# A nanobody against an Actinomycetes anti-sigma factor antagonist

The target is an anti-sigma factor antagonist from Actinomycetes.

Target sequence: MTAIENADRPGRLSFAHHVVDGIRVVTMRGEIDHDVKDLFEEALLTGGDGAPPPRIVVDLGGVTFMDSSGINVLVAAHRRVSGERGWLRIAAAQESVLRVLQLVGVDTFIPCHPAIEQALSG

Starting nanobody, numbered sequentially along the chain: EVKLVESGGGLVQPGGSLRLSCAASGFTVSSADMGWYRQTPGKQRDLVADISVSGSAYYGDSVKGRFTISRDNTKNTVYLQMNSLKPEDTAVYYCAAIVILGILNEYWGQGTQVTVSS

Here is the predicted structure of the unmutated complex.
Amino acid sequence: MTAIENADRPGRLSFAHHVVDGIRVVTMRGEIDHDVKDLFEEALLTGGDGAPPPRIVVDLGGVTFMDSSGINVLVAAHRRVSGERGWLRIAAAQESVLRVLQLVGVDTFIPCHPAIEQALSG
Amino acid sequence: EVKLVESGGGLVQPGGSLRLSCAASGFTVSSADMGWYRQTPGKQRDLVADISVSGSAYYGDSVKGRFTISRDNTKNTVYLQMNSLKPEDTAVYYCAAIVILGILNEYWGQGTQVTVSS
């Protein structure tokens, strides 16, 4: 659990990760904005204990807010993972966050699934 | 209205260097996710390097330590400095941008040829 809470910083975003059948599941809690964008990017892009190609599920079930900073991080992660012939999928986004993703059009190229189990199976 | 124009490709000997430029119009490079890809005949485009809106740079494993991506906001241009070039770096290099103008869109340049050969 040590990497999962990111206890070096109180507050706005924490994360955990684990691997299911070679897929890295990154579970996020809190709010994603400019103040935590570097932490969010690091959570998605460093921690490659997965063999290539990278396969990542971003579990947004505990995320209550996301702005354009968070969207830009998702875009960058998607580009880098896709460039290595992998994939990135979003799971369990709360309604307020999902609406933002849909308004911007992120869901047209990053699959958004209602649950982690669906994101794992594709 | 969005345009990306690559330049700086050419023929160079192994061990040489080139700097590619990607001049952007229709958006500000600092507000977009900018990247360089390369493609050899019969293969898919591979991500070479990108620079995110935050300024975070990423490099593919085969170019890490040899290539550097940067941006110059005053010229609205992104660069790829390629050092210690190898024959396997021979490819058409494409600039790409992901830009939010209302909705999210991906844009590509026409490509510039890099040939590394003795």
């Amino acid at each position: 659990m040590t990497a999962i809470e990111n206890a070096d910083r109180p507050g706005r975003l924490s994360f955990a990760h684990h691997v299911v059948d070679g897929i890295r599941v990154v579970t996020m809690r809190g709010e994603i904005d400019h103040d935590v964008k570097d932490l969010f990017e690091e959570a998605l892009l460093t921690g490659g204990d997965g063999a290539p190609p990278p396969r990542i599920v971003v579990d947004l079930g505990g995320v209550t807010f996301m702005d354009s900073s968070g969207i830009n991080v998702l875009v960058a992660a998607h580009r880098r993972v896709s460039g290595e012939r992998g994939w990135l999928r979003i799971a369990a986004a709360q309604e307020s966050v999902l609406r933002v993703l849909q308004l911007v059009g992120v869901d047209t190229f990053i699959p958004c699934h209602p649950a982690i189990e669906q994101a794992l199976s594709g | 209205e969005v345009k990306l124009v690559e330049s700086g490709g050419g023929l160079v000997q192994p061990g040489g260097s080139l700097r590619l430029s990607c001049a952007a119009s229709g958006f500000t490079v600092s507000s977009a996710d900018m990247g360089w890809y390369r493609q050899t005949p019969g293969k898919q485009r591979d991500l070479v390097a990108d620079i995110s809106v935050s300024g975070s740079a990423y490099y593919g494993d085969s170019v890490k330590g040899r290539f550097t991506i940067s941006r110059d906001n005053t010229k609205n241009t992104v660069y790829l400095q390629m050092n210690s070039l190898k024959p396997e770096d021979t490819a058409v290099y494409y600039c790409a941008a992901i830009v939010i103008l209302g909705i999210l869109n991906e844009y590509w340049g026409q490509g510039t040829q890099v040939t590394v050969s003795s």

Every structure and every change in binding described here is a computed prediction, not a measurement.

## The CDR2 and CDR3 loops

The first mutant puts glycine in place of binder Ser52, lysine in place of Ser54 and asparagine in place of Tyr58. The serines only graze the target, while Tyr58 lies against target Arg80 and Glu84 and hydrogen-bonds to the latter. The mutant ranks lower than the start, which remains the working design. No reliable binding pose emerges. Losing the tyrosine's contacts may matter, but the three effects cannot be separated.

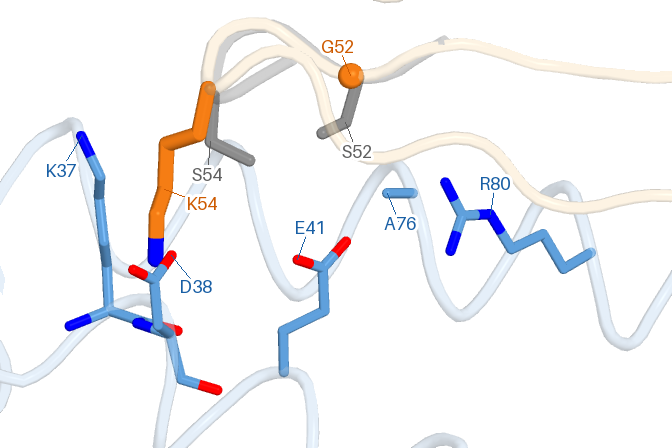
Lysine in place of binder Ser54 and glycine in place of Ser52 are overlaid on the starting pose, with old side chains gray, new ones orange and target Lys37, Asp38, Glu41, Ala76 and Arg80 blue. Each close-up shows one of several predicted models, with close polar atoms joined by dashes; only those that persist from model to model count as bonds in the text.

Next comes arginine in place of binder Ile103, which brushes target Leu103 and Val104. This swap is predicted to boost binding greatly, and it joins the working design. The arginine hydrogen-bonds to the backbone of target Leu103 and rests on target Val104, while binder Leu104 gains contact with target Val106. Arginine probably suits the spot because its long stem can cover nonpolar surface while its tip reaches a backbone carbonyl.

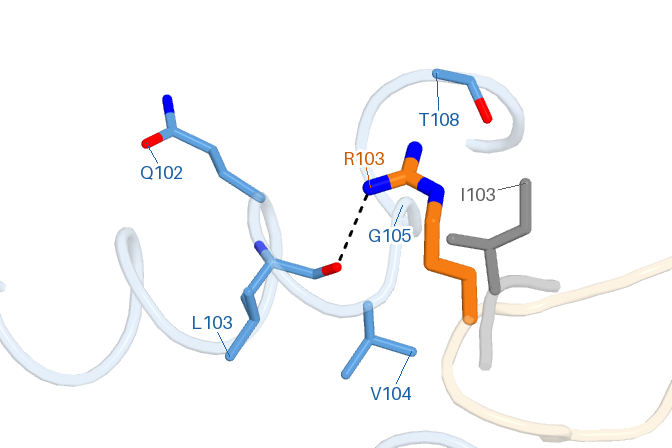
Arginine in place of binder Ile103 is shown with target Gln102, Leu103, Val104, Gly105 and Thr108.

Glutamine in place of binder Asn105 alters a residue with no lasting target contact. The mutant ranks about level with the working design, so asparagine stays. Glutamine finds no steady partner either, which likely explains why its extra length matters so little.

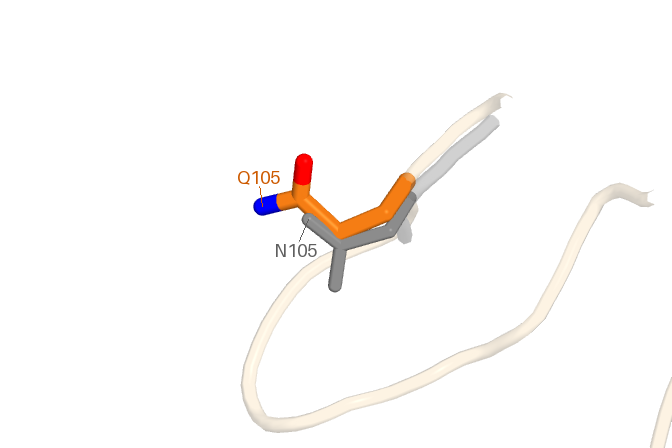
Glutamine in place of binder Asn105 appears with no target residue near enough to draw.

Another mutant combines leucine in place of binder Ser52, lysine in place of Ala57 and alanine in place of Arg103. Ser52 skims target Glu41, Ala76 and Arg80, Ala57 skims that same arginine, and Arg103 bonds to the target backbone. The mutant is expected to be a much weaker binder and has no dependable pose. Alanine cannot make the arginine's hydrogen bond, leucine may crowd the interface, and lysine may repel target Arg80, though none is tested alone.

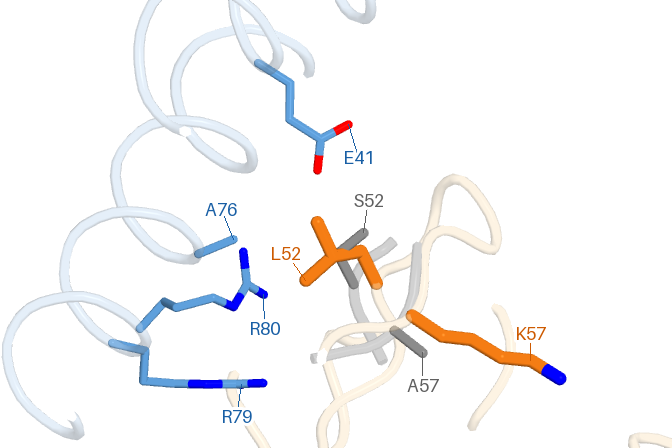
Leucine in place of binder Ser52 and lysine in place of Ala57 are shown with target Glu41, Ala76, Arg79 and Arg80.

## Around the target's Arg79 and Arg80 helix

Leucine in place of binder Asp33 arrives with glutamate in place of Asp50 and glycine in place of Ser56. Asp33 forms a salt bridge with target Arg79, Asp50 forms one with target Arg80, and Ser56 hydrogen-bonds to target Glu41 and Arg80. Together the swaps are expected to reduce affinity sharply. The nanobody cannot be placed with confidence, perhaps because so much of this polar network changes at once. That is no verdict on any one swap.

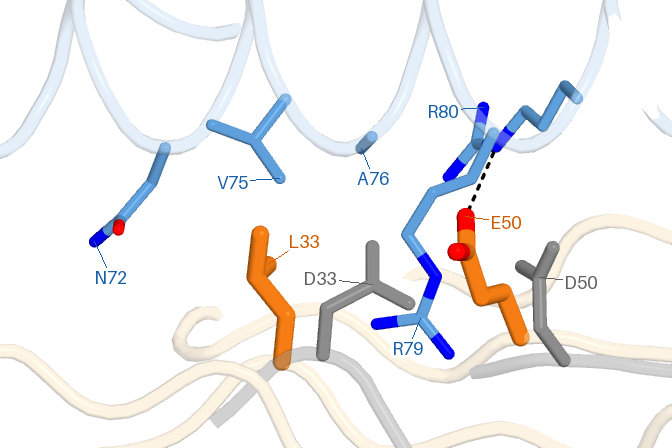
Leucine in place of binder Asp33 and glutamate in place of Asp50 appear with target Val75, Ala76, Arg79 and Arg80.

Lysine in place of binder Ser54 now appears alone. In the working design, this serine hydrogen-bonds to target Glu41. The mutant is predicted to bind far worse, with no trustworthy pose. Lysine might seem a natural partner for the nearby acidic residues, but a complementary charge helps only if the side chain fits, and this one may be too long.

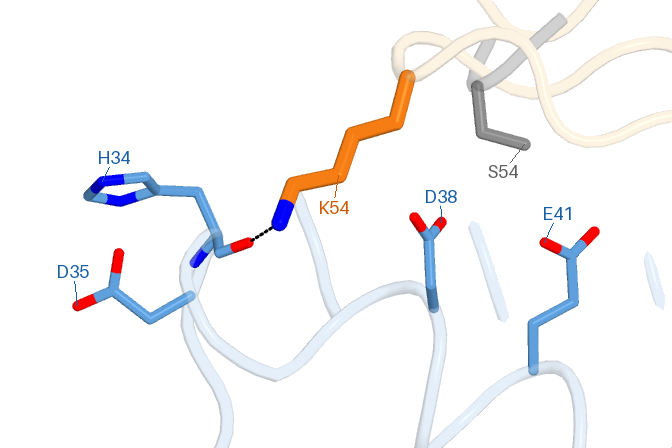
Lysine in place of binder Ser54 is shown with target His34, Asp35, Asp38 and Glu41.

The next mutant has phenylalanine in place of binder Ser52, isoleucine in place of Tyr58 and proline in place of Ile98. Ser52 makes only glancing contacts, Tyr58 engages target Arg80 and Glu84, and Ile98 sits against target Val75 and Arg79. The mutant ranks far lower, and its position on the target is uncertain. Each swap has a plausible cost: phenylalanine needs room, isoleucine lacks a hydrogen-bonding hydroxyl, and proline could distort the base of CDR3.

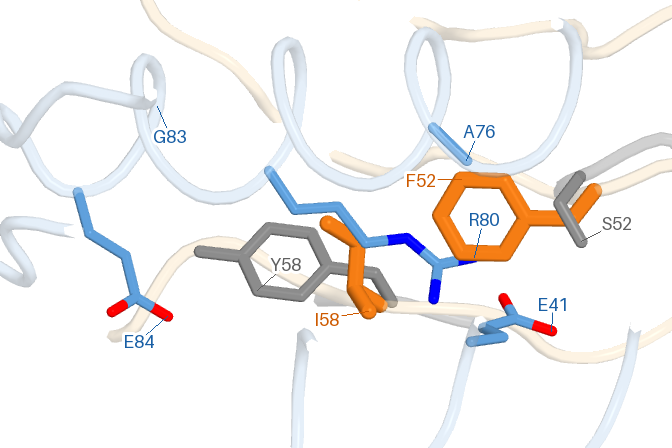
Isoleucine in place of binder Tyr58 and phenylalanine in place of Ser52 are overlaid on the working design's pose, beside target Glu41, Ala76, Arg80 and Glu84.

Histidine in place of binder Val53 changes a side chain that leans on target Asn72. The swap is predicted to diminish binding severely. Histidine keeps that contact, but others vanish: binder Asp33 with target Val75, binder Leu47 with target Arg79, and the hydrogen bond from binder Ser54 to target Glu41. The ring may fit less neatly than valine and shift the surrounding interface.

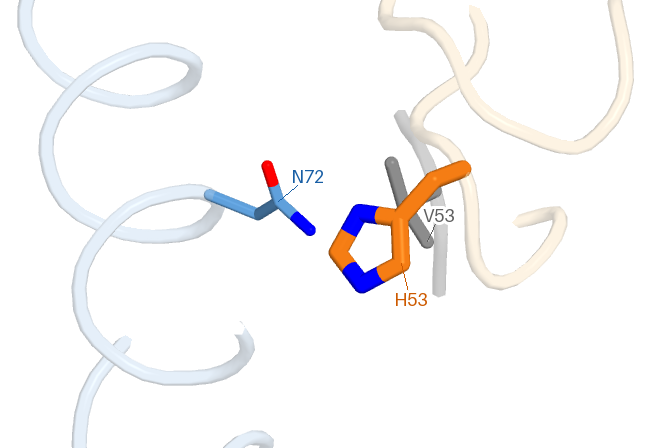
Histidine in place of binder Val53 is shown with target Asn72.

Tyrosine in place of binder Asp33 is combined with leucine in place of Ile100 and glycine in place of Arg103. Asp33 touches target Val75 and pairs with target Arg79, Ile100 meets target Ser68, Ile71 and Val104, and Arg103 bonds to the target backbone. This mutant is expected to be a weaker binder. Tyr33 covers target Val75, Ala76 and Arg79, and binder Glu106 takes over the salt bridge. However, Leu100 misses target Ile71, Gly103 loses the backbone bond, and binder Leu47, Asp50 and Ser54 also give up contacts. These losses may outweigh anything the tyrosine adds.

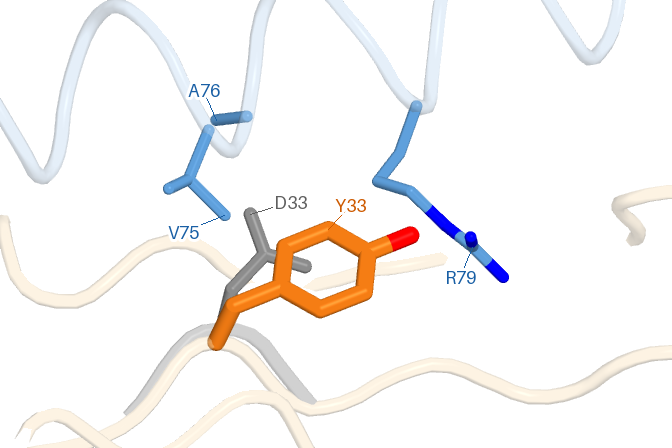
Tyrosine in place of binder Asp33 appears with target Val75, Ala76 and Arg79.

Histidine in place of binder Asp33 changes only that position, the neighbor of target Val75 and salt-bridge partner of target Arg79. The swap is expected to enhance affinity and is carried into the working design. Like tyrosine, histidine adds contact with target Ala76. Binder Glu106 again pairs with target Arg79, while binder Leu47 and Asp50 stop pressing against it. Position 33 apparently needs no negative charge when another acid can serve the arginine, and may do more by covering the helix.

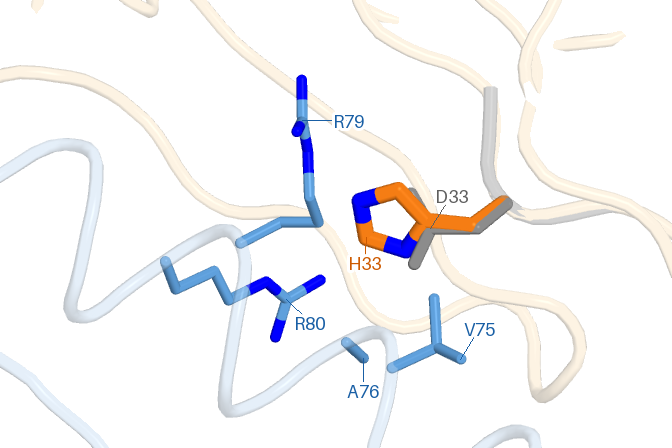
Histidine in place of binder Asp33 is shown with target Val75, Ala76, Arg79 and Arg80.

The following mutant puts serine in place of binder Val53, asparagine in place of Ser54 and tyrosine in place of Glu106. Val53 contacts target Asn72, Ser54 now just grazes target Asp38 and Glu41, and Glu106 pairs with target Arg79 while touching target Phe109. The mutant is predicted to bind much worse, and no convincing pose is found. With Asp33 gone, removing Glu106 may leave the target arginine without a countercharge, although the CDR2 swaps could contribute too.

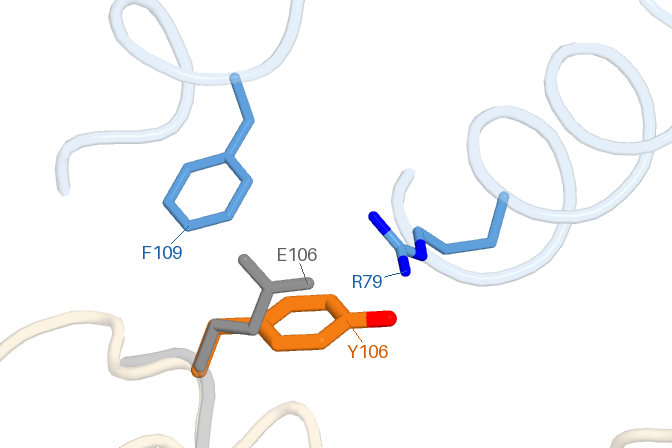
Tyrosine in place of binder Glu106 is overlaid on the working design's pose, beside target Arg79 and Phe109.

Asparagine in place of binder Ser56 exchanges one polar residue for another. The serine hydrogen-bonds to target Glu41 and Arg80, also reaching the arginine through its backbone. This mutant ranks lower. Asparagine keeps the link to target Glu41 but loses those to target Arg80, suggesting that serine's compact geometry lets it serve both partners.

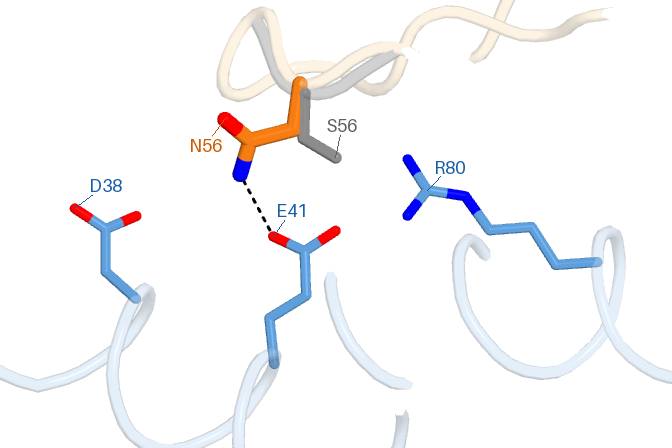
Asparagine in place of binder Ser56 appears with target Asp38, Glu41 and Arg80.

## The target's Val75 patch and its surroundings

One mutant puts leucine in place of each of binder His33, Ala57 and Ile98. His33 covers target Val75, Ala76 and Arg79, Ala57 scarcely reaches target Arg80, and Ile98 contacts target Val75 and Arg79. The mutant is expected to be a stronger binder and becomes the working design. Leu33 keeps the histidine's contacts, Leu57 remains marginal, and Leu98 additionally reaches target Phe109. Better nonpolar packing is a reasonable explanation, but no single swap can claim the credit. Leu33 also featured in the low-ranking mutant that changed binder Asp50 and Ser56, so suspicion there shifts toward those two swaps.

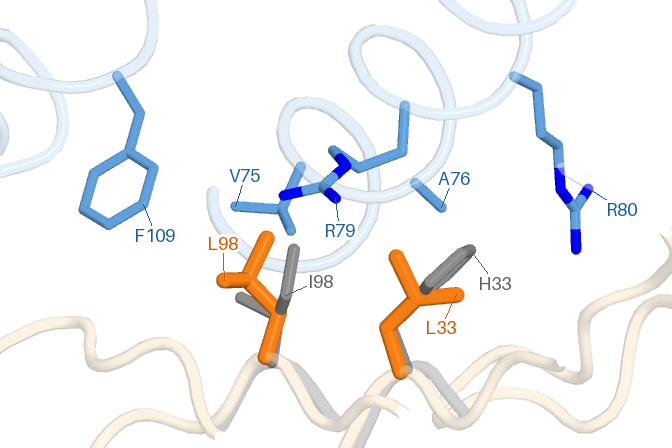
Leucines in place of binder His33 and Ile98 are shown with target Val75, Ala76, Arg79, Arg80 and Phe109.

Tyrosine in place of binder Val53 revisits the contact with target Asn72. The swap is predicted to diminish binding. Tyrosine retains that contact and adds one with target Lys37, so the contacts alone do not explain the result. Taken with histidine, it suggests that aromatic rings suit this position less well than valine.

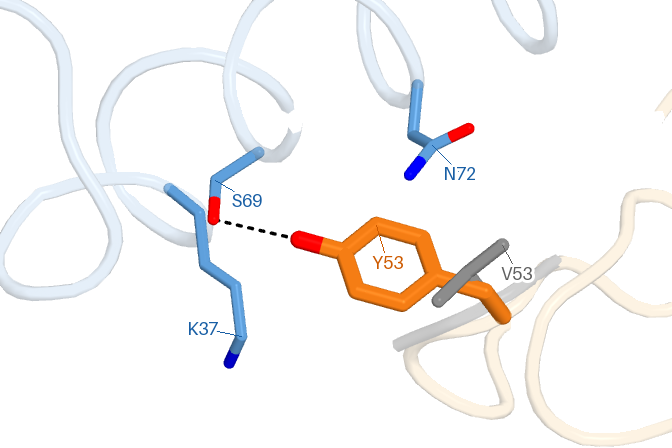
Tyrosine in place of binder Val53 appears with target Lys37, Ser69 and Asn72.

Next are tyrosine in place of binder Asp50, glutamine in place of Leu98 and tyrosine in place of Ile100. Asp50 pairs with target Arg80, Leu98 lies against target Val75, Arg79 and Phe109, and Ile100 meets target Ile71 and Val104. The combination is expected to reduce affinity greatly and yields no reliable pose. Possible causes include the missing negative charge, a polar amide on a largely nonpolar patch, and crowding by the new rings.

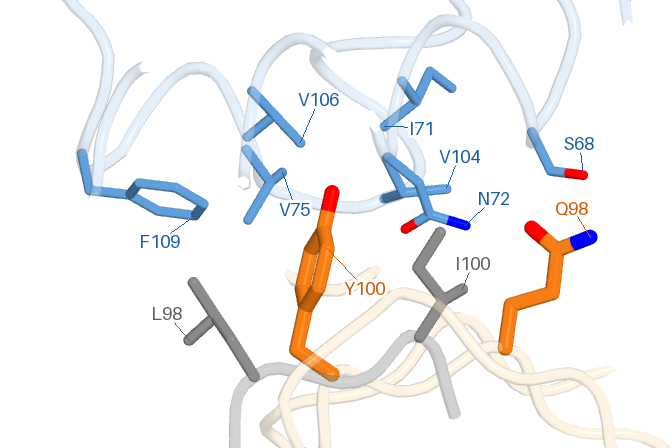
Tyrosine in place of binder Ile100 and glutamine in place of Leu98 are shown with target Ile71, Val75, Val104, Val106 and Phe109.

## Serines in CDR2 and CDR1

Arginine in place of binder Ser52 changes a residue that only skims target Glu41, Ala76 and Arg80. The mutant ranks far lower and has no well-defined pose. Arginine may be too large for the space and may also repel target Arg80. A residue that makes little contact does not necessarily have room to grow.

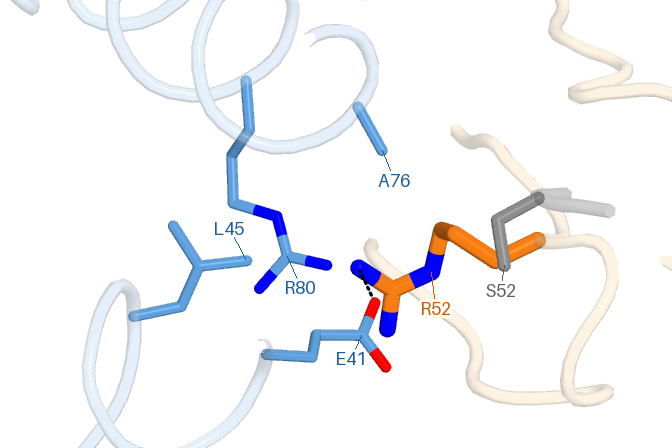
Arginine in place of binder Ser52 appears with target Glu41, Leu45, Ala76 and Arg80.

Glycine in place of binder Ser31 removes a side chain that has no persistent target contact. Predicted binding is essentially unchanged, and the working design keeps serine. Glycine makes no steady contact either, so this position probably contributes little to the interface.

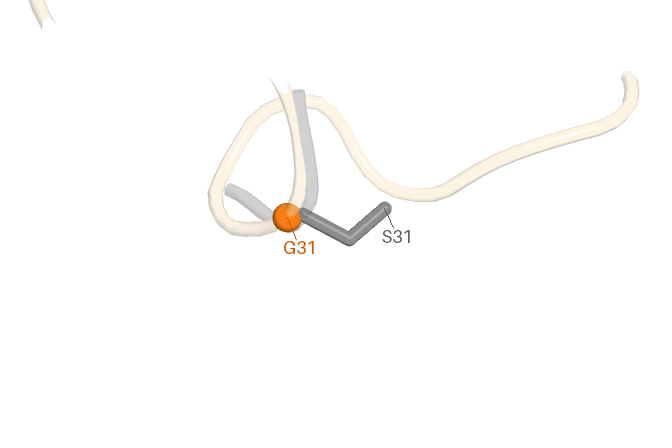
Glycine in place of binder Ser31 is shown with no target residue close enough to include.

## The interface as a whole

The best design overall carries leucines in place of the starting Asp33, Ala57 and Ile98, and arginine in place of Ile103. It has a confidently modelled interface and is predicted to bind far better than the start.

Final sequence: EVKLVESGGGLVQPGGSLRLSCAASGFTVSSALMGWYRQTPGKQRDLVADISVSGSLYYGDSVKGRFTISRDNTKNTVYLQMNSLKPEDTAVYYCAALVILGRLNEYWGQGTQVTVSS

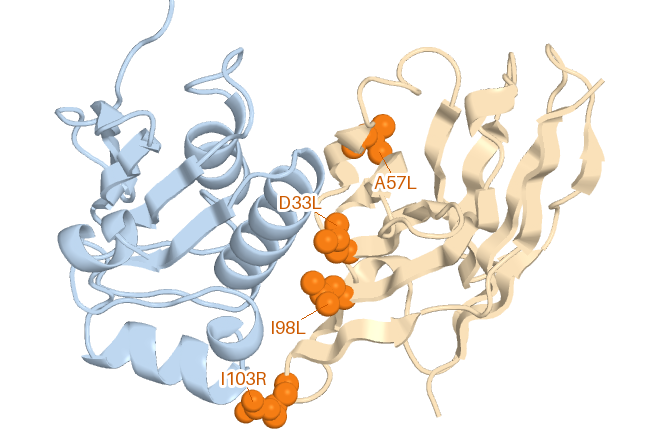
The whole final complex shows the target in pale blue and the binder in pale orange, with side chains that differ from the start as orange spheres.

The predictions favor nonpolar side chains over the target's Ile71, Val75, Ala76, Val104, Val106 and Phe109, supplied here by binder Leu33, Leu98, Ile100 and Leu104. Beside this patch they favor hydrogen bonds to the target's main chain, from the backbone of binder Leu104 and from an arginine at binder position 103, the one swap that alone brings a large predicted gain.

They also favor polar partners for the target's charged residues. Binder Glu106 and framework Tyr37 serve target Arg79, binder Asp50 and Ser56 serve target Arg80, and binder Tyr58 rests on that second arginine while bonding to target Glu84. Compact residues are preferred at binder Ser52, Val53, Ser54 and Ser56.

The predictions argue against long, positively charged side chains at binder positions 52 and 54, aromatic rings at 53 and asparagine at 56. Less certainly, since these swaps come only in combinations, they disfavor giving up binder Asp50, Tyr58 or Glu106, or putting proline or glutamine at position 98.